The target was the CRISPR-associated endoribonuclease Cas2 from Bacillota.

Target sequence: MLVLVVYDINTKFKHGEKRLLKIGQKCHSYGRRVQNSTYECIVDQSEYLKLKKAILDIIEMEVDSVRFYNLGKNYRTKIEVYGLDNGIDVDDNLIF

Starting antibody Fv (heavy chain H: and light chain L:, each numbered sequentially): VH: QITLKESGPTLVKPTQTLTLTCTVSGFDLKKYNVHWIRQPPGKALEWLGVIFPDGSALYNAAFMSRLTITKDNSKNQVVLTMNNMDPVDTATYYCARLLNMATFLDYWGQGTLVTVSS VL: DIQMTQSPSSLSASVGDRVTITCKASQDIDDDLAWYQQKPGKAPKLLIYDASTRHTGVPDRFSGSGYGTDFTFTISSLQPEDIATYFCQQDYSSPDTFGQGTKLEIK

Backbone model:
């Protein structure tokens, strides 16, 4: 299934830059970055729960936000892309 | 003040089901993960699993066939259920809010020793 | 699962001594390593996270270093209250795993 992970980290709050780095690292293990702070993660249920644990162990609930959008198995029909496709292969070394 | 406290039986017979309750105070179960960890006497800590804000759970694969974690947000309770107990499951059981990268604070219950013997 | 191998399993030292404990991960875990102190009958207490960052309120004599697979925990000048068991823990990959501990005693 595809899970879209969208996050907004308050980098001005304590350790915000480290949290942003760590979230990007965890998401990169499961998917590709398609926009700033947005990952498309192809996962099964076990992998999704592991990703969820990792992300919820990083964020500060009072100042950060994360959204998980489960697009299911038939996700290709639910995604339209126009303009520059910013999808980054898992082999790219961009971490955000 | 954030607290977690484990309660339940301290003695269980082999093959029986263990039920432990973690009562939390000072934080919202709808916002934070709660973990279960155990420590056999004189041995390393073992992570058992986590319950998420939405009530879903992730289990350590070594225990997932007999382990269930649930919660009741309105009662501030997280419940661990472990089936088919064996003497090797004798341990101190902890519930915890483990280190969050934002606050760099962790909170552990005091632990409860569960002995599995005939 | 990532195995955490801790050395030594026990250690005896005098007050004022420098104490060093090592932890080795079975695979690269970046800096996702924590050090805990545990006294008998008590829950673990976090001392160091991200391999080298002291937790709030932890005395300067406690320090950690390492990246990847090899990690070191140091007490620069042992105090009587530091008698405890010390554990490393990784949270790089689920399940979280812990070292078997180092029991520290005063001579």
């Amino acid at each position: 299934m595809l899970v879209l992970v969208v996050y907004d980290i308050n980098t001005k709050f304590k350790h915000g830059e480290k949290r942003l780095l760590k979230i990007g690292q965890k998401c990169h293990s499961y998917g590709r970055r398609v926009q700033n702070s947005t990952y498309e993660c192809i996962v099964d249920q076990s992998e999704y729960l592991k990703l969820k644990k990792a992300i919820l162990d990083i964020i500060e609930m009072e100042v950060d936000s994360v959204r998980f959008y489960n697009l299911g198995k038939n996700y290709r029909t639910k995604i339209e892309v126009y303009g520059l496709d910013n999808g980054i292969d898992v082999d790219d070394n961009l971490i955000f | 003040q954030i607290t977690l406290k484990e309660s339940g039986p301290t003695l269980v017979k082999p093959t029986q089901t263990l039920t432990l309750t973690c009562t939390v105070s000072g934080f919202d179960l709808k916002k934070y993960n709660v973990h279960w960890i155990r420590q056999p006497p004189g041995k390393a800590l073992e992570w058992l699993g986590v319950i998420f804000p939405d009530g879903s759970a992730l289990y350590n694969a070594a225990f997932m066939s007999r382990l269930t974690i649930t919660k009741d947000n309105s009662k501030n309770q997280v419940v661990l259920t472990m089936n088919n107990m064996d003497p090797v499951d004798t341990a101190t059981y902890y519930c915890a809010r483990l280190l969050n990268m934002a606050t760099f604070l962790d909170y552990w219950g005091q632990g409860t020793l569960v002995t599995v013997s005939s | 699962d990532i195995q955490m191998t801790q050395s030594p399993s026990s250690l005896s030292a005098s007050v004022g001594d420098r104490v060093t404990i090592t932890c080795k991960a079975s695979q690269d875990i970046d800096d996702d390593l924590a050090w805990y102190q545990q006294k008998p009958g008590k829950a673990p207490k976090l001392l160091i996270y991200d391999a080298s960052t002291r937790h709030t309120g932890v005395p300067d004599r406690f320090s950690g270093s390492g990246y990847g697979t090899d990690f070191t925990f140091t007490i620069s000048s042992l105090q009587p209250e530091d008698i405890a068991t010390y554990f490393c823990q990784q949270d790089y990959s689920s399940p979280d795993t812990f070292g078997q501990g180092t029991k520290l005693e005063i001579k």

All structures and binding effects described here were predicted by computation, not measured.

The first design changed H:Asp28 to Ser, H:Lys31 to Arg and H:Ala102 to Ile, and was expected to be a much weaker binder than the starting antibody, which remained the reference. H:Ala102, in CDR-H3, had rested against target Arg19 and Glu60, while the two CDR-H1 residues had made little or no contact. The edited antibody could not be placed reliably on the target, so contacts offered no explanation.

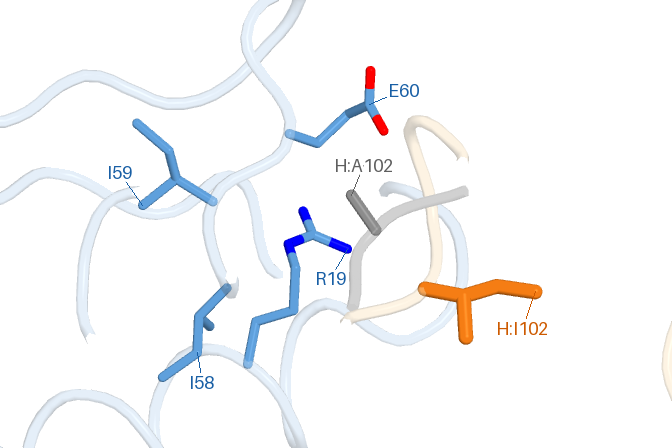
H:Ala102 to Ile beside target Arg19 and Glu60, with the old side chain in gray, the new one in orange and target residues in blue. Here and below, any dashes link polar atoms that lie close in one sampled model; the description keeps to bonds found in a majority of the models.

Changing L:Ser94 to Ala, in CDR-L3, gave a design expected to be a stronger binder. The serine had lain against target Lys50, whereas the alanine lay against target Lys53. Removing the hydroxyl probably suited a surface formed by the hydrocarbon stems of lysines. This design became the reference.

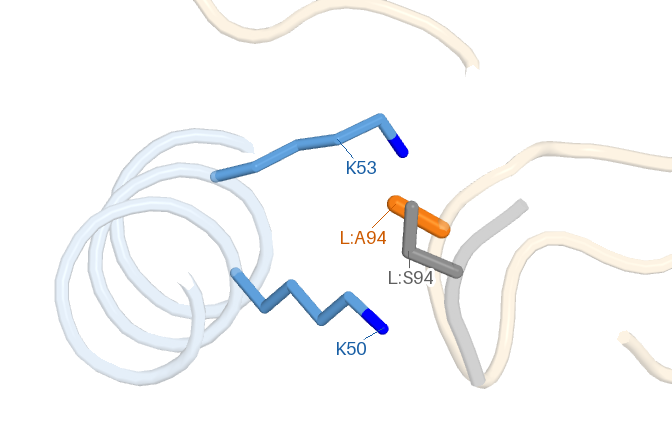
L:Ser94 to Ala, with target Lys50 and Lys53.

With H:Met101 to Ser, H:Thr103 to Gly and L:Asp96 to Trp, a much weaker binder was expected, and the edits were dropped. No dependable bound structure emerged. The methionine had contacted target Lys18, Lys22 and Ile58, the threonine had grazed target Glu60, and the aspartate had formed a salt bridge with target Lys53. Replacing that charge with a bulky ring was a plausible but unisolated cause.

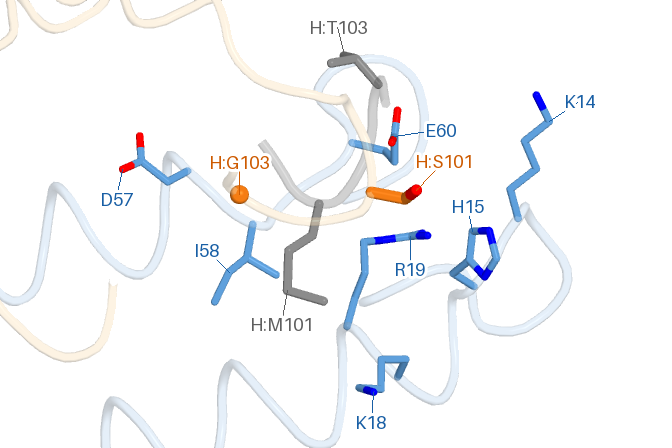
H:Met101 to Ser and H:Thr103 to Gly, with target Lys18, Asp57, Ile58 and Glu60.

H:Met101 to Ser alone was expected to leave binding about unchanged, and the reference stood. Serine gave up the methionine's packing and its backbone hydrogen bond to target Asp57, touching target Glu60 instead. The salt bridge from L:Asp50 to target Lys18 also disappeared. The long side chain thus seemed dispensable, pointing to the other two edits in the preceding design.

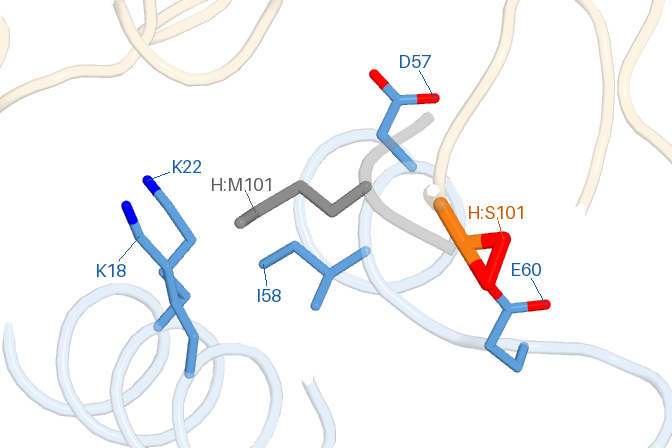
H:Met101 to Ser, with target Lys18, Lys22, Asp57, Ile58 and Glu60.

The next design combined H:Met101 to Ser with L:Asp30 to Arg and L:Tyr92 to Asp. It was expected to be a stronger binder and became the reference. L:Asp92 kept the backbone hydrogen bond to target Lys26 and added a salt bridge to it. In CDR-L1, where aspartate had only brushed target Gln25, L:Arg30 packed against that residue and hydrogen-bonded to target Ser29, despite the nearby positive charge of target Lys26. H:Ser101 met target Arg19 and bonded to the backbone of target Ile58. Since serine alone had been neutral, the gain probably required one or both light-chain edits.

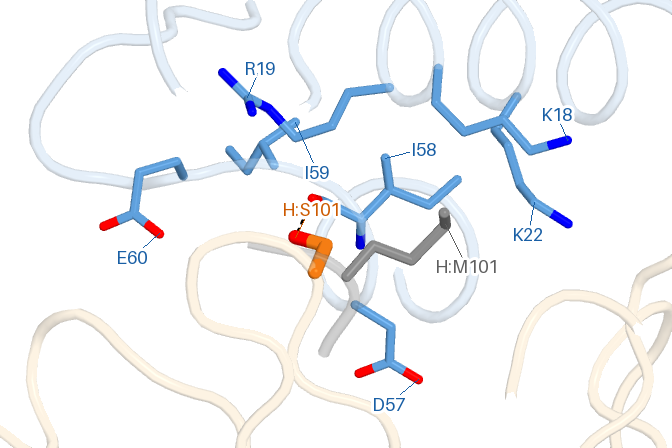
H:Met101 to Ser, with target Lys18, Arg19, Lys22 and Ile58.

H:Leu98 to Val, H:Ala102 to Ile and L:Pro95 to Met together yielded an expected stronger binder, and all were carried forward. Valine reached target Asp57, where leucine had made no lasting contact. Isoleucine exchanged the alanine's contact with target Glu60 for one with target His15, and methionine only skimmed target Lys50. H:Asn100 and H:Ser101 gained hydrogen bonds to target Leu56 and Glu60, respectively, although L:Asp31 and L:Asp32 lost their salt bridges to target Lys22. A better-seated CDR-H3 may have been responsible, but no single edit could be credited.

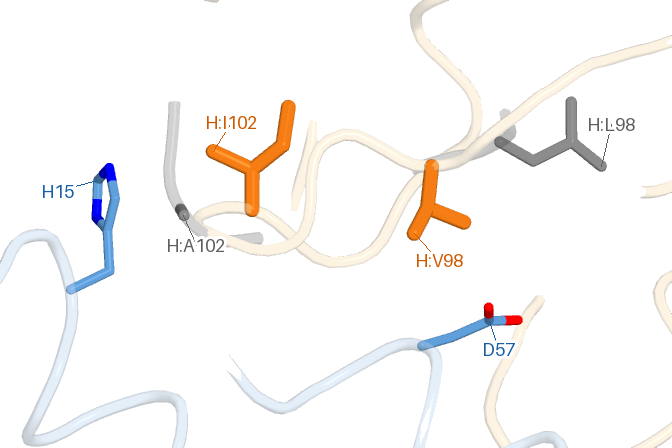
H:Ala102 to Ile and H:Leu98 to Val, with target His15 and Asp57 and the old binder superimposed on the new pose.

A design carrying H:Asn100 to Asp, L:Ala94 to Leu and L:Asp96 to Asn was expected to be a far weaker binder and was discarded. H:Asn100 had hydrogen-bonded to the backbone of target Leu56 and Ile59. Aspartate, which lacks the amide donor, lost those bonds and brought a negative charge near target Glu60. L:Asn96 reduced the salt bridge with target Lys53 to a hydrogen bond. These changes probably outweighed any benefit from the leucine's added packing against target Tyr30 and Leu51.

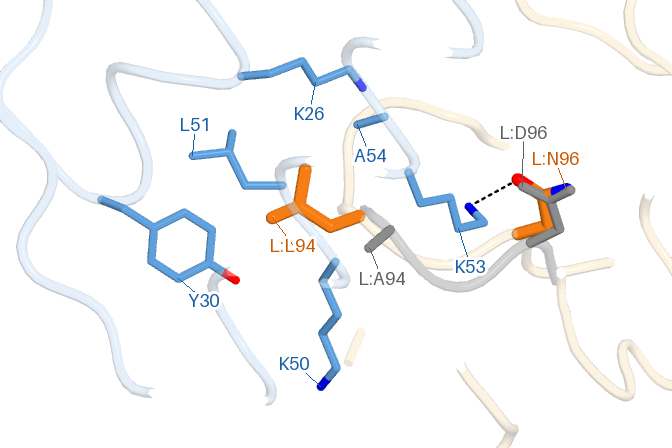
L:Ala94 to Leu and L:Asp96 to Asn, with target Tyr30, Lys50, Leu51 and Lys53.

After H:Asn33 to Gly, H:Phe52 to Ile and H:Ser101 to Phe, the antibody was expected to be a weaker binder, so the reference was retained. Glycine removed a CDR-H1 hydrogen bond to target Asp57, and isoleucine, in CDR-H2, no longer reached target Leu49. H:Phe101 spread across target His15, Lys18 and Arg19 and made new backbone hydrogen bonds, which apparently did not compensate.

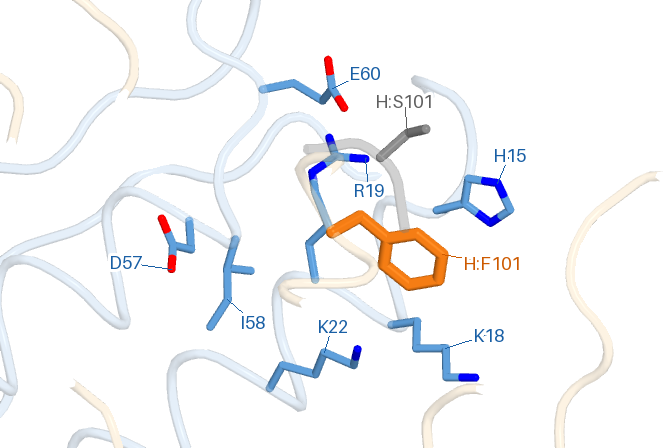
H:Ser101 to Phe, with target His15, Lys18, Arg19 and Lys22.

H:Tyr32 to Phe, H:Asn33 to Gly and H:Ser101 to Arg were expected to make a much weaker binder and were not kept. Phenylalanine preserved the contact with target Met61, but glycine again forfeited the bond to target Asp57. Arginine scarcely engaged the target, and H:Asn100 lost its bonds to the target backbone, suggesting that CDR-H3 had been displaced.

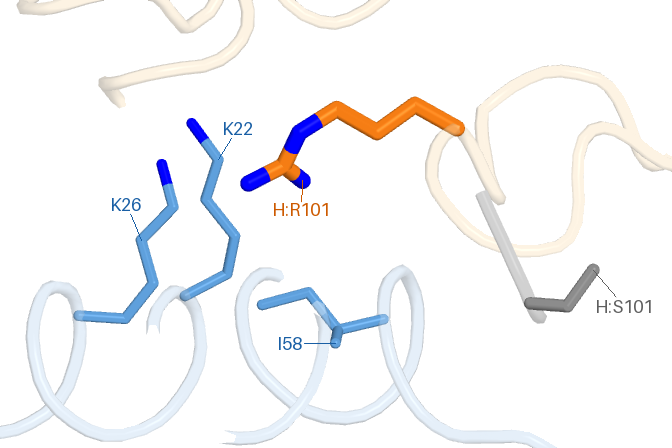
H:Ser101 to Arg, with target Lys22, Lys26 and Ile58 and the old binder superimposed on the new pose.

When H:Ser101 to Arg came with L:Arg30 to Leu and L:Tyr49 to Thr, the expectation was again a much weaker binder, and the reference held. H:Arg101 touched target His15 but lacked the serine's backbone hydrogen bond to target Glu60, and the H:Asn100 bonds were again lost. L:Leu30 could not hydrogen-bond to target Gln25, while the framework threonine lost only a glancing contact with target His15. The missing hydrogen bonds were the likeliest cost.

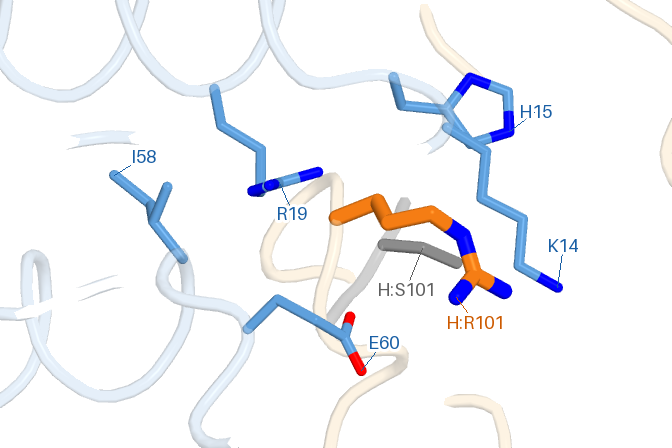
H:Ser101 to Arg, with target His15, Arg19, Ile58 and Glu60.

The design with H:Tyr32 to Asp, H:Ser101 to Asn and H:Ile102 to Gln was expected to be a far weaker binder and was set aside. Aspartate and glutamine retained little of the packing against target Met61 and His15, respectively, consistent with those sites preferring less polar partners. Asparagine contacted target His15 and Arg19 but lost the backbone bond to target Glu60. The salt bridge between H:Lys31 and target Glu62 also broke.

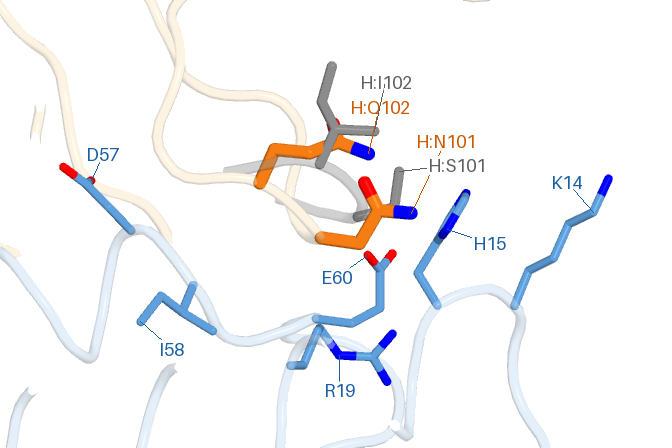
H:Ser101 to Asn and H:Ile102 to Gln, with target His15, Arg19 and Glu60.

From H:His35 to Trp, H:Phe52 to Leu and H:Asn100 to Ala, a weaker binder was expected, and none was adopted. Tryptophan stayed against target Lys53 but lacked the histidine's hydrogen bond to target Asp57. Leucine, like isoleucine earlier, fell short of target Leu49, and alanine had no amide to offer the target backbone. Any of these losses could have contributed.

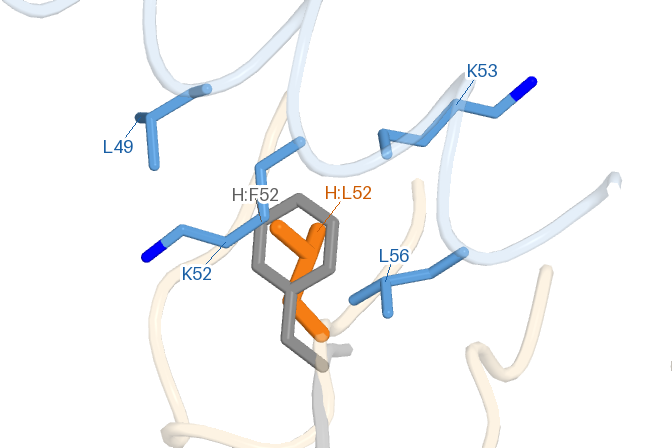
H:Phe52 to Leu, with target Leu49, Lys52, Lys53 and Leu56.

The single edit H:Ser101 to Leu was expected to give a much weaker binder, so serine stayed. Leucine still touched target His15, but the backbone bond to target Glu60 vanished, as did the bonds from H:Asn100 to the target backbone and the packing of H:Ile102 against target His15. Because methionine had earlier matched serine, size alone was an insufficient explanation. The loop may have come to depend on serine once its surroundings had changed.

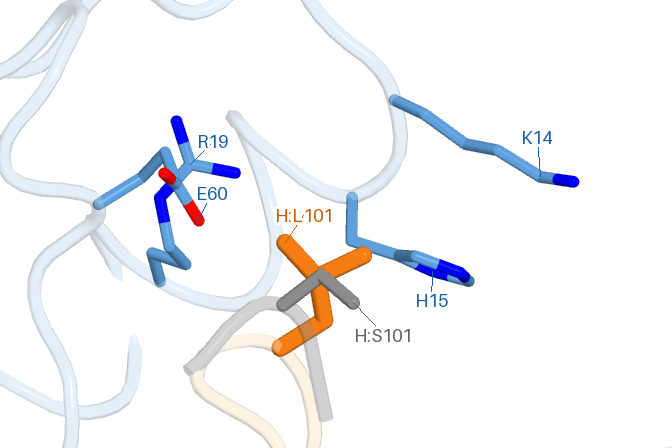
H:Ser101 to Leu, with target His15, Arg19 and Glu60.

H:Asn100 to Val, also made alone, produced an expected weaker binder and was rejected. Valine remained against target Glu60, but its nonpolar side chain could not hydrogen-bond to the backbone of target Leu56 or Ile59. Nearby H:Ile102 and H:Thr103 lost packing as well, suggesting that the asparagine anchored the loop.

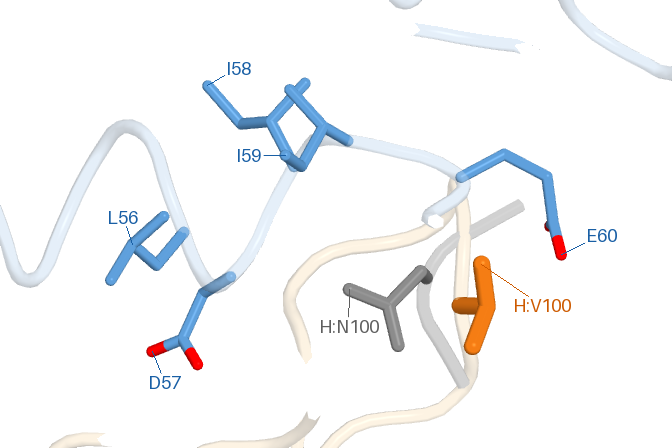
H:Asn100 to Val, with target Leu56, Ile59 and Glu60.

With L:Asp92 to Phe, the design was expected to bind about as well as the reference, which was kept. The salt bridge to target Lys26 was lost, but the backbone hydrogen bond to it persisted, and the H:Ile102 backbone gained one to target Lys22. Tyrosine, aspartate and phenylalanine had all supported the backbone bond at this position, so the side chain appeared secondary.

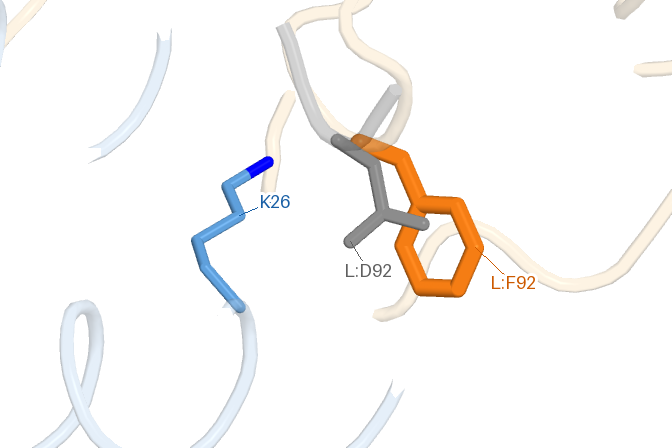
L:Asp92 to Phe, with target Lys26.

The best design overall carried H:Leu98 to Val, H:Met101 to Ser, H:Ala102 to Ile, L:Asp30 to Arg, L:Tyr92 to Asp, L:Ser94 to Ala and L:Pro95 to Met. It was expected to be a much stronger binder than the starting antibody, and its interface was modelled with confidence.

Final sequence: VH: QITLKESGPTLVKPTQTLTLTCTVSGFDLKKYNVHWIRQPPGKALEWLGVIFPDGSALYNAAFMSRLTITKDNSKNQVVLTMNNMDPVDTATYYCARVLNSITFLDYWGQGTLVTVSS VL: DIQMTQSPSSLSASVGDRVTITCKASQDIRDDLAWYQQKPGKAPKLLIYDASTRHTGVPDRFSGSGYGTDFTFTISSLQPEDIATYFCQQDDSAMDTFGQGTKLEIK

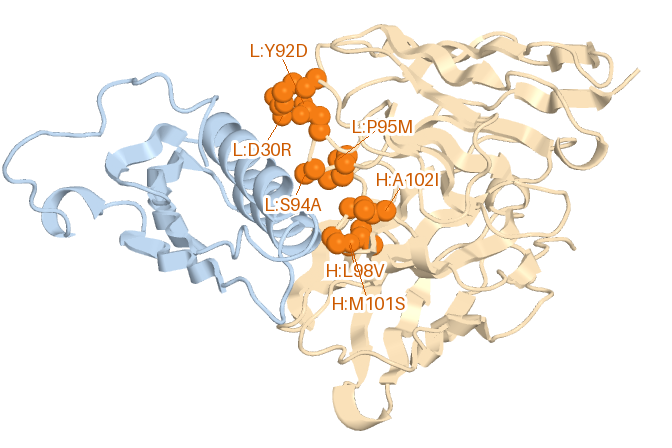
The final complex, with the target in pale blue, the binder in pale orange and side chains differing from the start as orange spheres.

Overall, the predictions favored a CDR-H3 hydrogen-bonded to the target segment from Leu56 to Glu60. Single edits supported an amide at H:Asn100, serine at H:Ser101 in the final loop, and a small nonpolar residue at L:Ala94 beside target Lys50 and Lys53. Combined edits suggested, less firmly, aliphatic residues at H:Val98 and H:Ile102, aromatic rings at H:Tyr32 and H:Phe52 against target Met61 and Leu49, and hydrogen-bond donors at H:Asn33 and H:His35 for target Asp57 and at L:Arg30 for target Gln25. Acidic residues, including L:Asp96 opposite target Lys53, complemented the target's lysine-rich helices, although the charge at L:Asp92 was dispensable.

The predictions disfavored acidic or nonpolar replacements for H:Asn100, larger residues in place of H:Ser101 in the final loop, and designs that gained packing while giving up established hydrogen bonds to the target backbone or to target Asp57.